Side-chain edits in a minibinder against an HK97 gp10 family phage protein

The target was an HK97 gp10 family phage protein, with this sequence: MAEAKIEGLSALVQKFNALKYTGPQIRSVVKKNGAELQQQTQKNMLEEYKGHYEGKKFVKPTGATRRSAAVEIKDNGMTAVVAPNTSYFPYLEYGTRFMEARPTLGPAFKRVSPIFIEDIKRIINES

The starting binder had this sequence: DRHVTGIVKLQEAEYLEDENGNDIPMALLLNIYVDGYVQTVVKLLGPGATKEAVLETAREYAKEYAEEVAAALEAEEEEEEEQ

Predicted complex (target, then binder):
Amino acid sequence: MAEAKIEGLSALVQKFNALKYTGPQIRSVVKKNGAELQQQTQKNMLEEYKGHYEGKKFVKPTGATRRSAAVEIKDNGMTAVVAPNTSYFPYLEYGTRFMEARPTLGPAFKRVSPIFIEDIKRIINES
Amino acid sequence: DRHVTGIVKLQEAEYLEDENGNDIPMALLLNIYVDGYVQTVVKLLGPGATKEAVLETAREYAKEYAEEVAAALEAEEEEEEEQ
Repeated sequence: MAEAKIEGLSALVQKFNALKYTGPQIRSVVKKNGAELQQQTQKNMLEEYKGHYEGKKFVKPTGATRRSAAVEIKDNGMTAVVAPNTSYFPYLEYGTRFMEARPTLGPAFKRVSPIFIEDIKRIINES
Repeated sequence: DRHVTGIVKLQEAEYLEDENGNDIPMALLLNIYVDGYVQTVVKLLGPGATKEAVLETAREYAKEYAEEVAAALEAEEEEEEEQ
């Protein structure tokens, strides 16, 4: 049976102060940017996951990790989540002592996050 | 029959500054650790998201990943017994 604990989030939780903006405009921006996060992550994966050699054999990417990067909308439209779920994704993203990192999700996060924040600011300023 | 626990740790966050100068978390990059395995989760948070909803969603993903790892470990044990 599986359980979950949250650790290392205490500072974030203390800072959490929701702006109390809800409604269809916010849900639309969350959905739009979640889709963009998915698309950018999957684009990065197509660019970075080119295969590798195992001895003399070249092993092509299967696409499983890319397909697992599908966005999920949560919290009644207030949260978008991308969480690739293949067992080897973290080794691709962060590398190992024998394999160089091929980051995909991290760069997508850095690209999309400021756009998302600007979209939210626009809605708040127009309210 | 295996019992595993997922642990959620914050790796990166992006913030919106409110009218009072407080930083409001808007985007999170989380790592979930299960028995040496790691899953990375990115969340974009609408301003109406509550901390309870954010924590519950993170817990759901951690539990789901822990279940996936537990199942994979059980499958490895069964394969070894058959071989």

All structures and outcomes came from computation, and none was measured by experiment.

The first mutant was L16R/T40P. Binder Leu16 had packed against target Ile117 and Lys121, while Thr40 had hydrogen-bonded to Tyr94 and touched Leu105. The modelled interaction got stronger, and this mutant became the baseline. Arg16 lay along target Lys121 and Ile124, and Pro40 sat among Phe89, Pro90 and Tyr94. A proline ring suits an aromatic patch and may have repaid the lost hydrogen bond, though either edit could have supplied the gain.

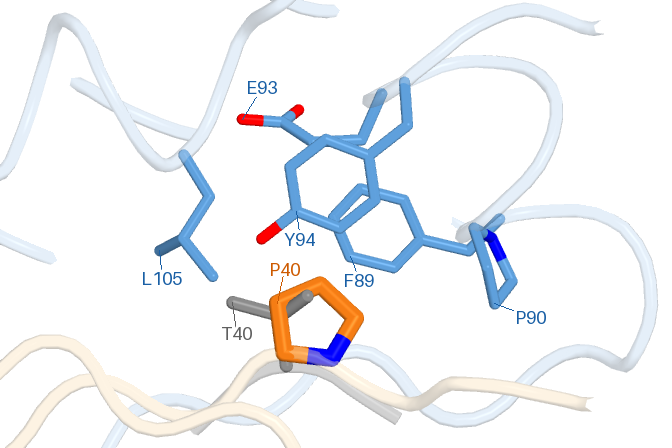
T40P beside target Phe89, Pro90, Tyr94 and Leu105, with the old side chain gray, the new one orange and target residues blue. In every panel, a dashed line is a polar contact in that particular model; the discussion ignores those that don't recur across predictions.

K9Y/P25K replaced binder Lys9, which grazed target Glu7, and Pro25, which rested on Leu12, Lys15 and Phe16. By the model, this mutant was far less likely to bind. It had no reliable placement on the target. A charged lysine may have been ill suited to the largely nonpolar site of Pro25.

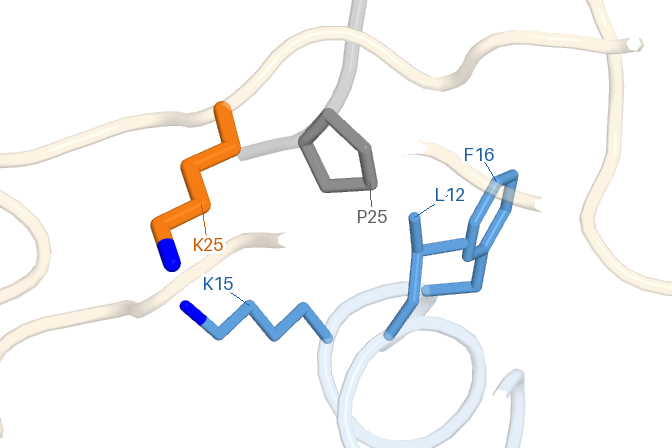
P25K overlaid on the baseline complex, near target Leu12, Lys15 and Phe16.

In R2V/M26G/P47W, binder Arg2 had paired through its backbone with target Met1. Met26 had lain on Phe116, Ile117 and Ile120, and Pro47 on Tyr21, Ile26 and Ile120. Predicted affinity decreased sharply, and no dependable complex emerged. Glycine may have left a cavity and loosened its strand, while tryptophan may have crowded the neighboring site.

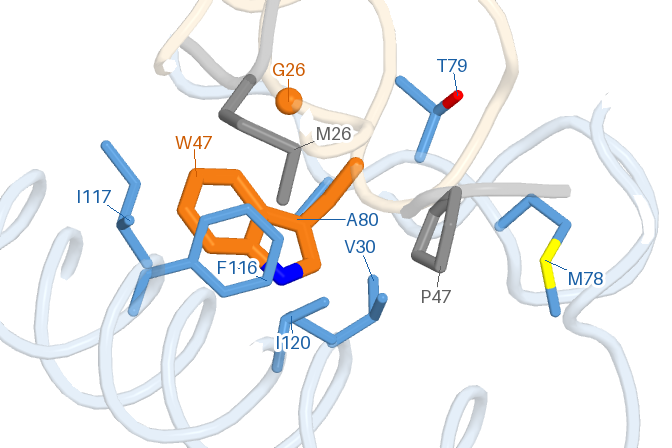
P47W and M26G overlaid on the baseline complex, near target Met78, Phe116, Ile117 and Ile120.

Y37W/V42F enlarged binder Tyr37, which brushed target Tyr91, and Val42, which packed against Leu37, Leu105 and Phe109. The mutant was inferior by the score. Trp37 touched target Ser87. Phe42 kept the backbone hydrogen bonding to Val82 and reached Gly106, but lost Leu37, as did binder Leu44. The ring was probably too bulky for this hydrophobic site.

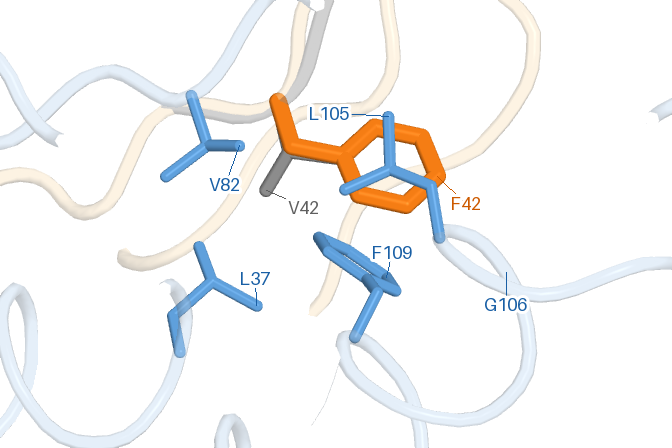
V42F among target Leu37, Val82, Leu105, Gly106 and Phe109.

L44I/A53G altered binder Leu44, seated against target Asn33, Leu37 and Phe116, and Ala53, which touched Asp75. Predicted affinity was essentially unchanged, so the baseline stood. Ile44 exchanged target Leu37 for packing on Ala80, and Gly53 only skimmed Asp75. The site at position 44 apparently accepted another aliphatic residue of equal size.

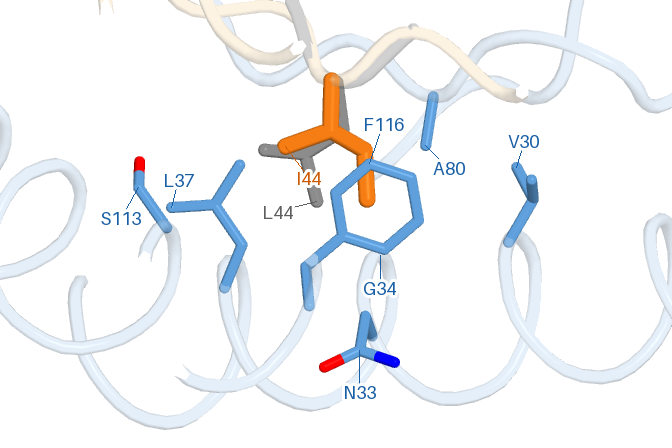
L44I among target Asn33, Leu37, Ala80 and Phe116.

A58Y/A66H changed two alanines in the binder's helix, the former just reaching target Ile6 and the latter Ala2 and Glu3. The modelled interaction stayed about level, and neither edit was kept. Tyr58 packed on target Ala4, and His66 found no lasting partner. Small gains and losses elsewhere may have cancelled.

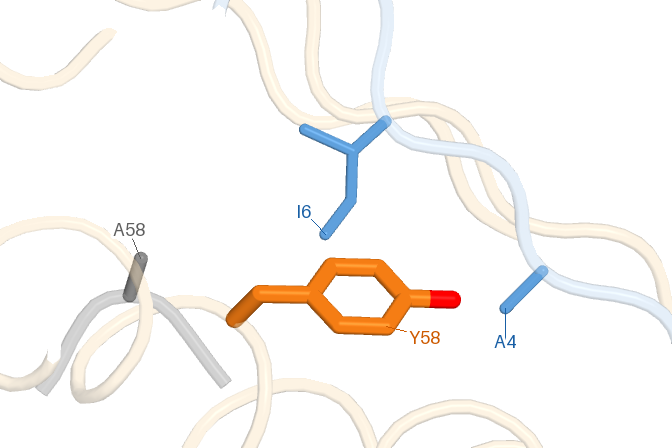
A58Y beside target Ala4 and Ile6.

L44A/A53L/R59I returned to binder Leu44, on target Asn33, Leu37 and Phe116, and Ala53, beside Asp75. It also replaced Arg59, which lay on Ile6. Binding became much less likely, by the model, and no trustworthy arrangement was found. Unlike isoleucine, alanine at 44 would have left hydrophobic space unfilled, although leucine next to the charged Asp75 could also have contributed.

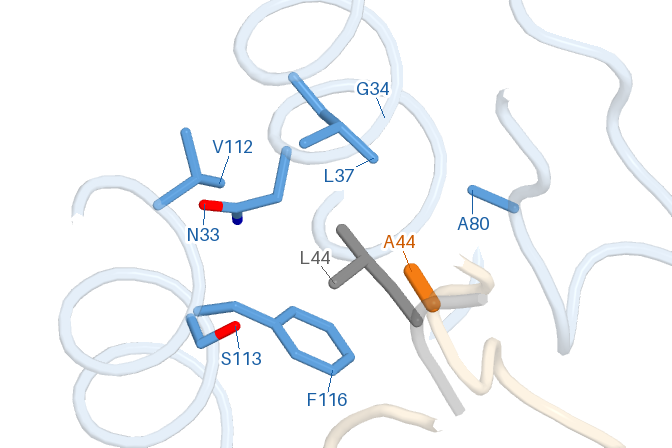
L44A overlaid on the baseline complex, near target Asn33, Leu37, Ala80 and Phe116.

D1I/G48W edited binder Asp1, which had no steady partner, and Gly48, whose backbone hydrogen-bonded to that of target Tyr21. The modelled interaction got weaker. Ile1 touched target Met1, and Trp48 packed on Tyr21, Thr22 and Met78, but the backbone bond disappeared, as did nearby contacts with Phe16 and Asp75. The loop may have needed glycine's conformational freedom.

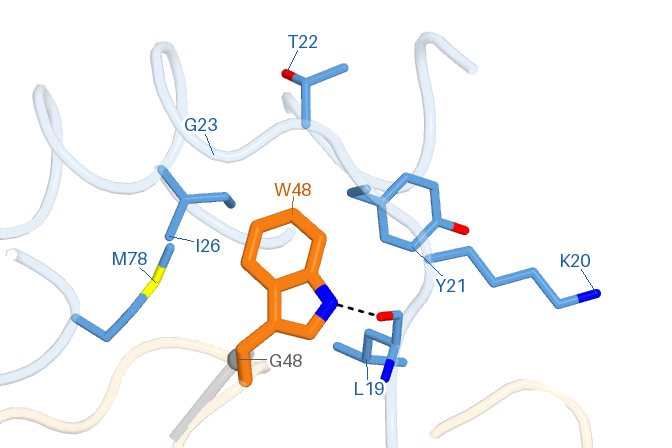
G48W near target Tyr21, Thr22 and Met78.

In G6A/G46A/T50N, the binder's glycines had made backbone hydrogen bonds, Gly6 with target Glu3 and Lys5 and Gly46 with Met78, while Thr50 had grazed Phe16. By the score the mutant was comparable to the baseline, which was retained. Both alanines preserved those bonds and added packing, on target Ala4 and Met78 respectively, and the backbone of Asn50 bonded to Asp75. There seemed to be room for methyl groups, but little reward.

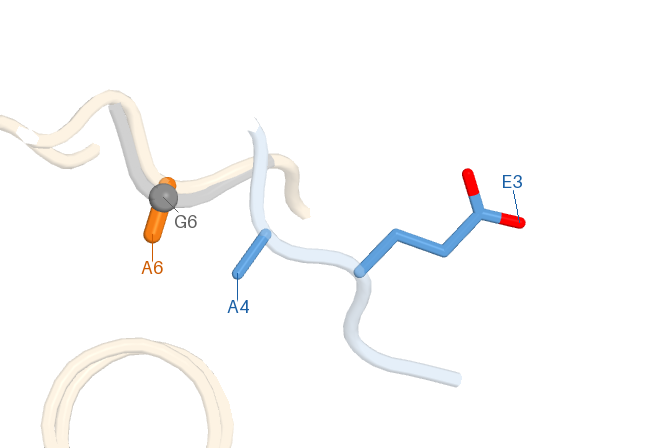
G6A beside target Glu3 and Ala4.

L45H/T50S/A53S replaced binder Leu45, only loosely in touch with target Phe16, Met78, Thr79 and Phe116, along with Thr50, near Phe16, and Ala53, against Asp75. Predicted affinity increased, and all three edits entered the baseline. His45 packed on target Phe16 and hydrogen-bonded to Thr79, Ser53 bonded to Asp75, and Ser50 had no steady contact. Binder Lys51 also gained a hydrogen bond to target Gln14. Supplying partners for polar groups plausibly helped, though no edit was tested alone.

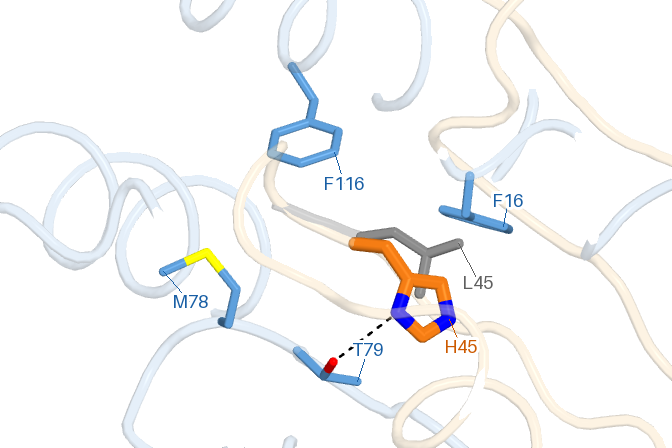
L45H among target Phe16, Met78, Thr79 and Phe116.

I7L/Y15N/P47M changed binder Ile7, which lay on target Glu7, Tyr15, which skimmed Leu12 and Ile117, and Pro47, now against Ile26, Ile120 and Ile124. The mutant was greatly inferior by the score and could not be placed with confidence. Both mutants that replaced Pro47 had now fared this way, suggesting that its compact, rigid ring mattered, but each carried other edits.

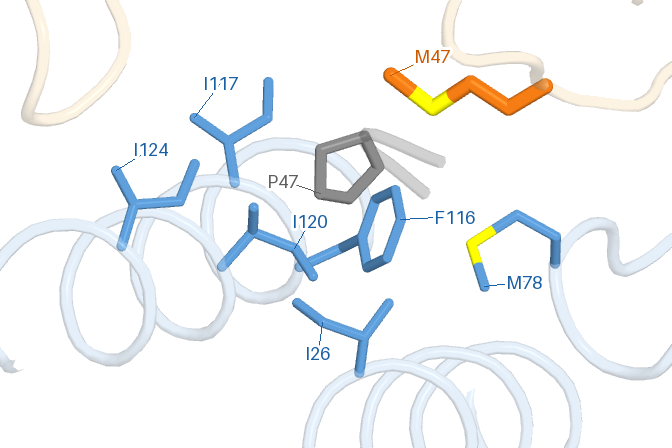
P47M overlaid on the baseline complex, near target Ile26, Ile120 and Ile124.

V8I/L10F enlarged binder Val8, which packed on target Ile6 and paired with the backbone of Lys5 and Glu7, and Leu10, which touched Leu9 and Leu12. Predicted affinity decreased. Both new residues kept the same partners, so their contacts did not explain the decline. Binder Leu30 lost target Leu9, perhaps a sign of crowding.

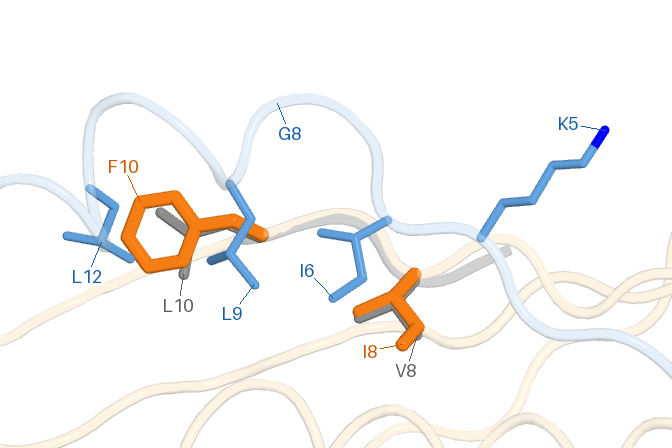
V8I and L10F near target Lys5, Ile6, Leu9 and Leu12.

In V4L/E12V, binder Val4 had paired with the backbone of target Met1 and Glu3, and Glu12 had packed on Phe109 and formed a salt bridge with Lys110. The model made this mutant less likely to bind. Leu4 kept the pairing and Val12 still touched target Phe109, but the salt bridge was gone. Losing that charge pair was the most evident cost.

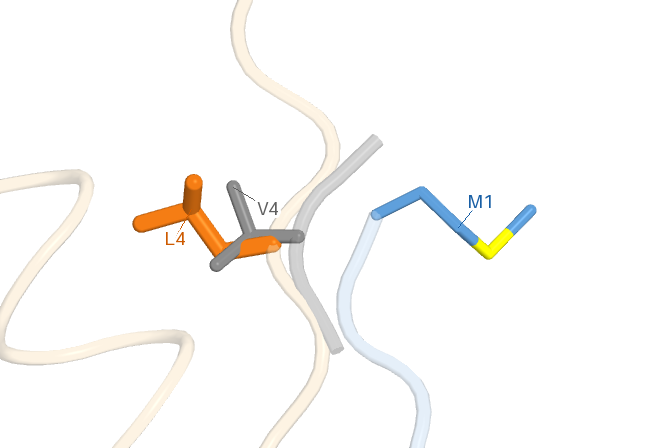
V4L beside target Met1.

R16S/N31T/L55F replaced binder Arg16, which lay along target Lys121 and Ile124, Asn31, which hydrogen-bonded to Tyr94, and Leu55, which touched Ile6 and Val13. The modelled interaction got much weaker. Ser16 reached only target Ile117, Thr31 lost the hydrogen bond, and Phe55 exchanged Val13 for Leu9. Reduced reach and altered packing at separate sites probably added up.

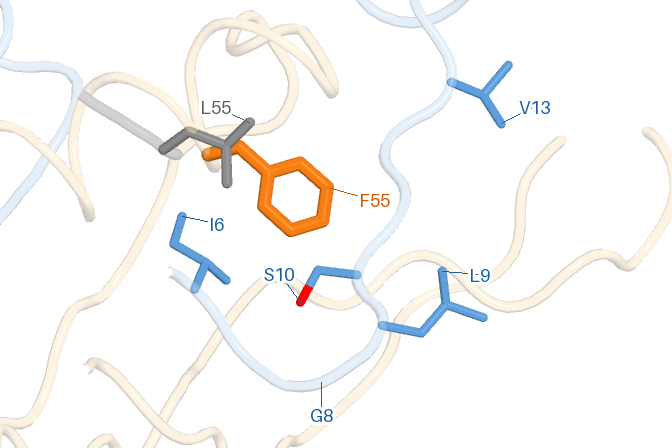
L55F among target Ile6, Leu9 and Val13.

V8W/A13L/A49D edited binder Val8, on target Ile6, and two lightly engaged alanines, Ala13 near Leu12 and Phe109 and Ala49 near Phe16, Asp75 and Met78. Predicted affinity fell steeply, and the model settled on no credible complex. The larger side chains may have clashed, and binder Asp49 may have repelled target Asp75.

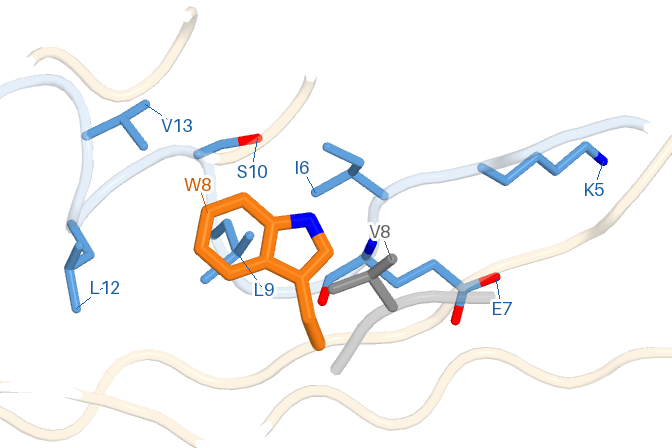
V8W overlaid on the baseline complex, near target Lys5, Ile6, Glu7 and Leu9.

L10F/V42I revisited binder Leu10, on target Leu9 and Leu12, and Val42, on Leu37, Leu105 and Phe109. By the score, the mutant was inferior. Ile42 kept all of valine's partners, whereas Phe10 lost target Leu9 and binder Leu28 lost Leu12. Phe10 had now appeared in two inferior mutants, making it a suspect, though extra bulk at 42 could also have hurt.

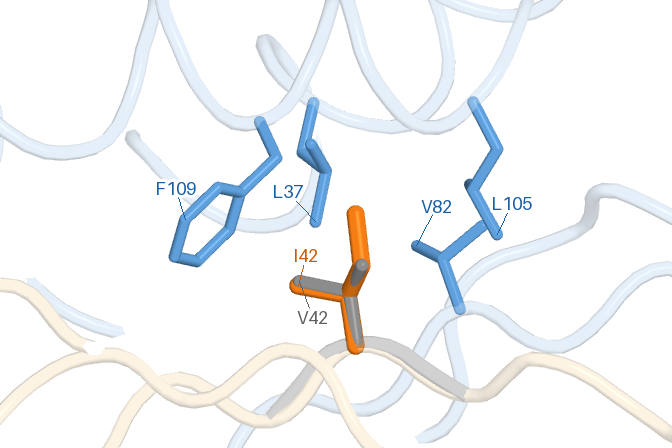
V42I among target Leu37, Val82, Leu105 and Phe109.

M26Q/K63E changed binder Met26, which packed on target Phe116, Ile117 and Ile120, and Lys63, which touched Ala2. The modelled interaction got stronger, and the mutant became the baseline. Gln26 kept both isoleucines but not Phe116, and Glu63 lay against target Glu3. Binder Glu14 and Arg16 gained packing on Ile117, while Leu10 lost its contacts. These shifts did not clearly explain the gain, but glutamine's similar length may have let it stand in for methionine.

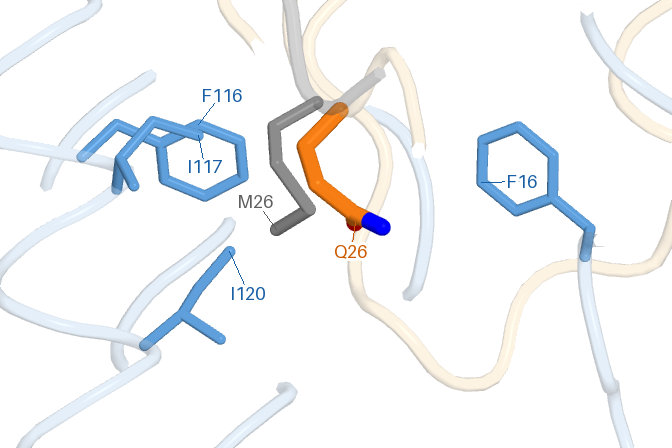
M26Q near target Phe16, Phe116, Ile117 and Ile120.

This mutant was the best design overall. It carried L16R/M26Q/T40P/L45H/T50S/A53S/K63E, had a confidently modelled interface and was far superior to the start by the score. Its sequence was: DRHVTGIVKLQEAEYREDENGNDIPQALLLNIYVDGYVQPVVKLHGPGASKESVLETAREYAEEYAEEVAAALEAEEEEEEEQ

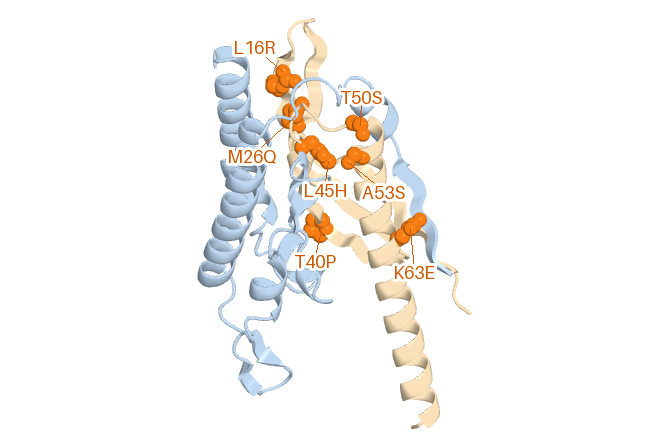
The whole final complex, with the target pale blue, the binder pale orange and side chains that differ from the start as orange spheres.

Since edits always came in groups, the preferences at single positions remained inferences. The predictions favored a binder that paired backbones with the target in two stretches, through binder residues 2, 4, 6 and 8 along target Met1 to Glu7, and through 42, 44 and 46 along Val82, Ala80 and Met78. Around these they favored closely fitting nonpolar side chains on the binder: valine at 8 and 42, leucine or isoleucine at 44, leucine at 10 and 55, and proline at 25, 40 and 47, with glycine at 48. Long side chains at 16 and 26, arginine and glutamine in the best design, suited the target helix from Ile117 to Ile124.

Polar residues were favored where the target offered a partner: binder Glu12 for target Lys110, Asn31 for Tyr94, His45 for Thr79 and Ser53 for Asp75. The predictions argued against aromatic bulk at binder positions 8, 10, 42, 47 and 48, against cutting 16, 26 or 44 down to a small residue, and against putting a charge in place of Pro25 or Ala49.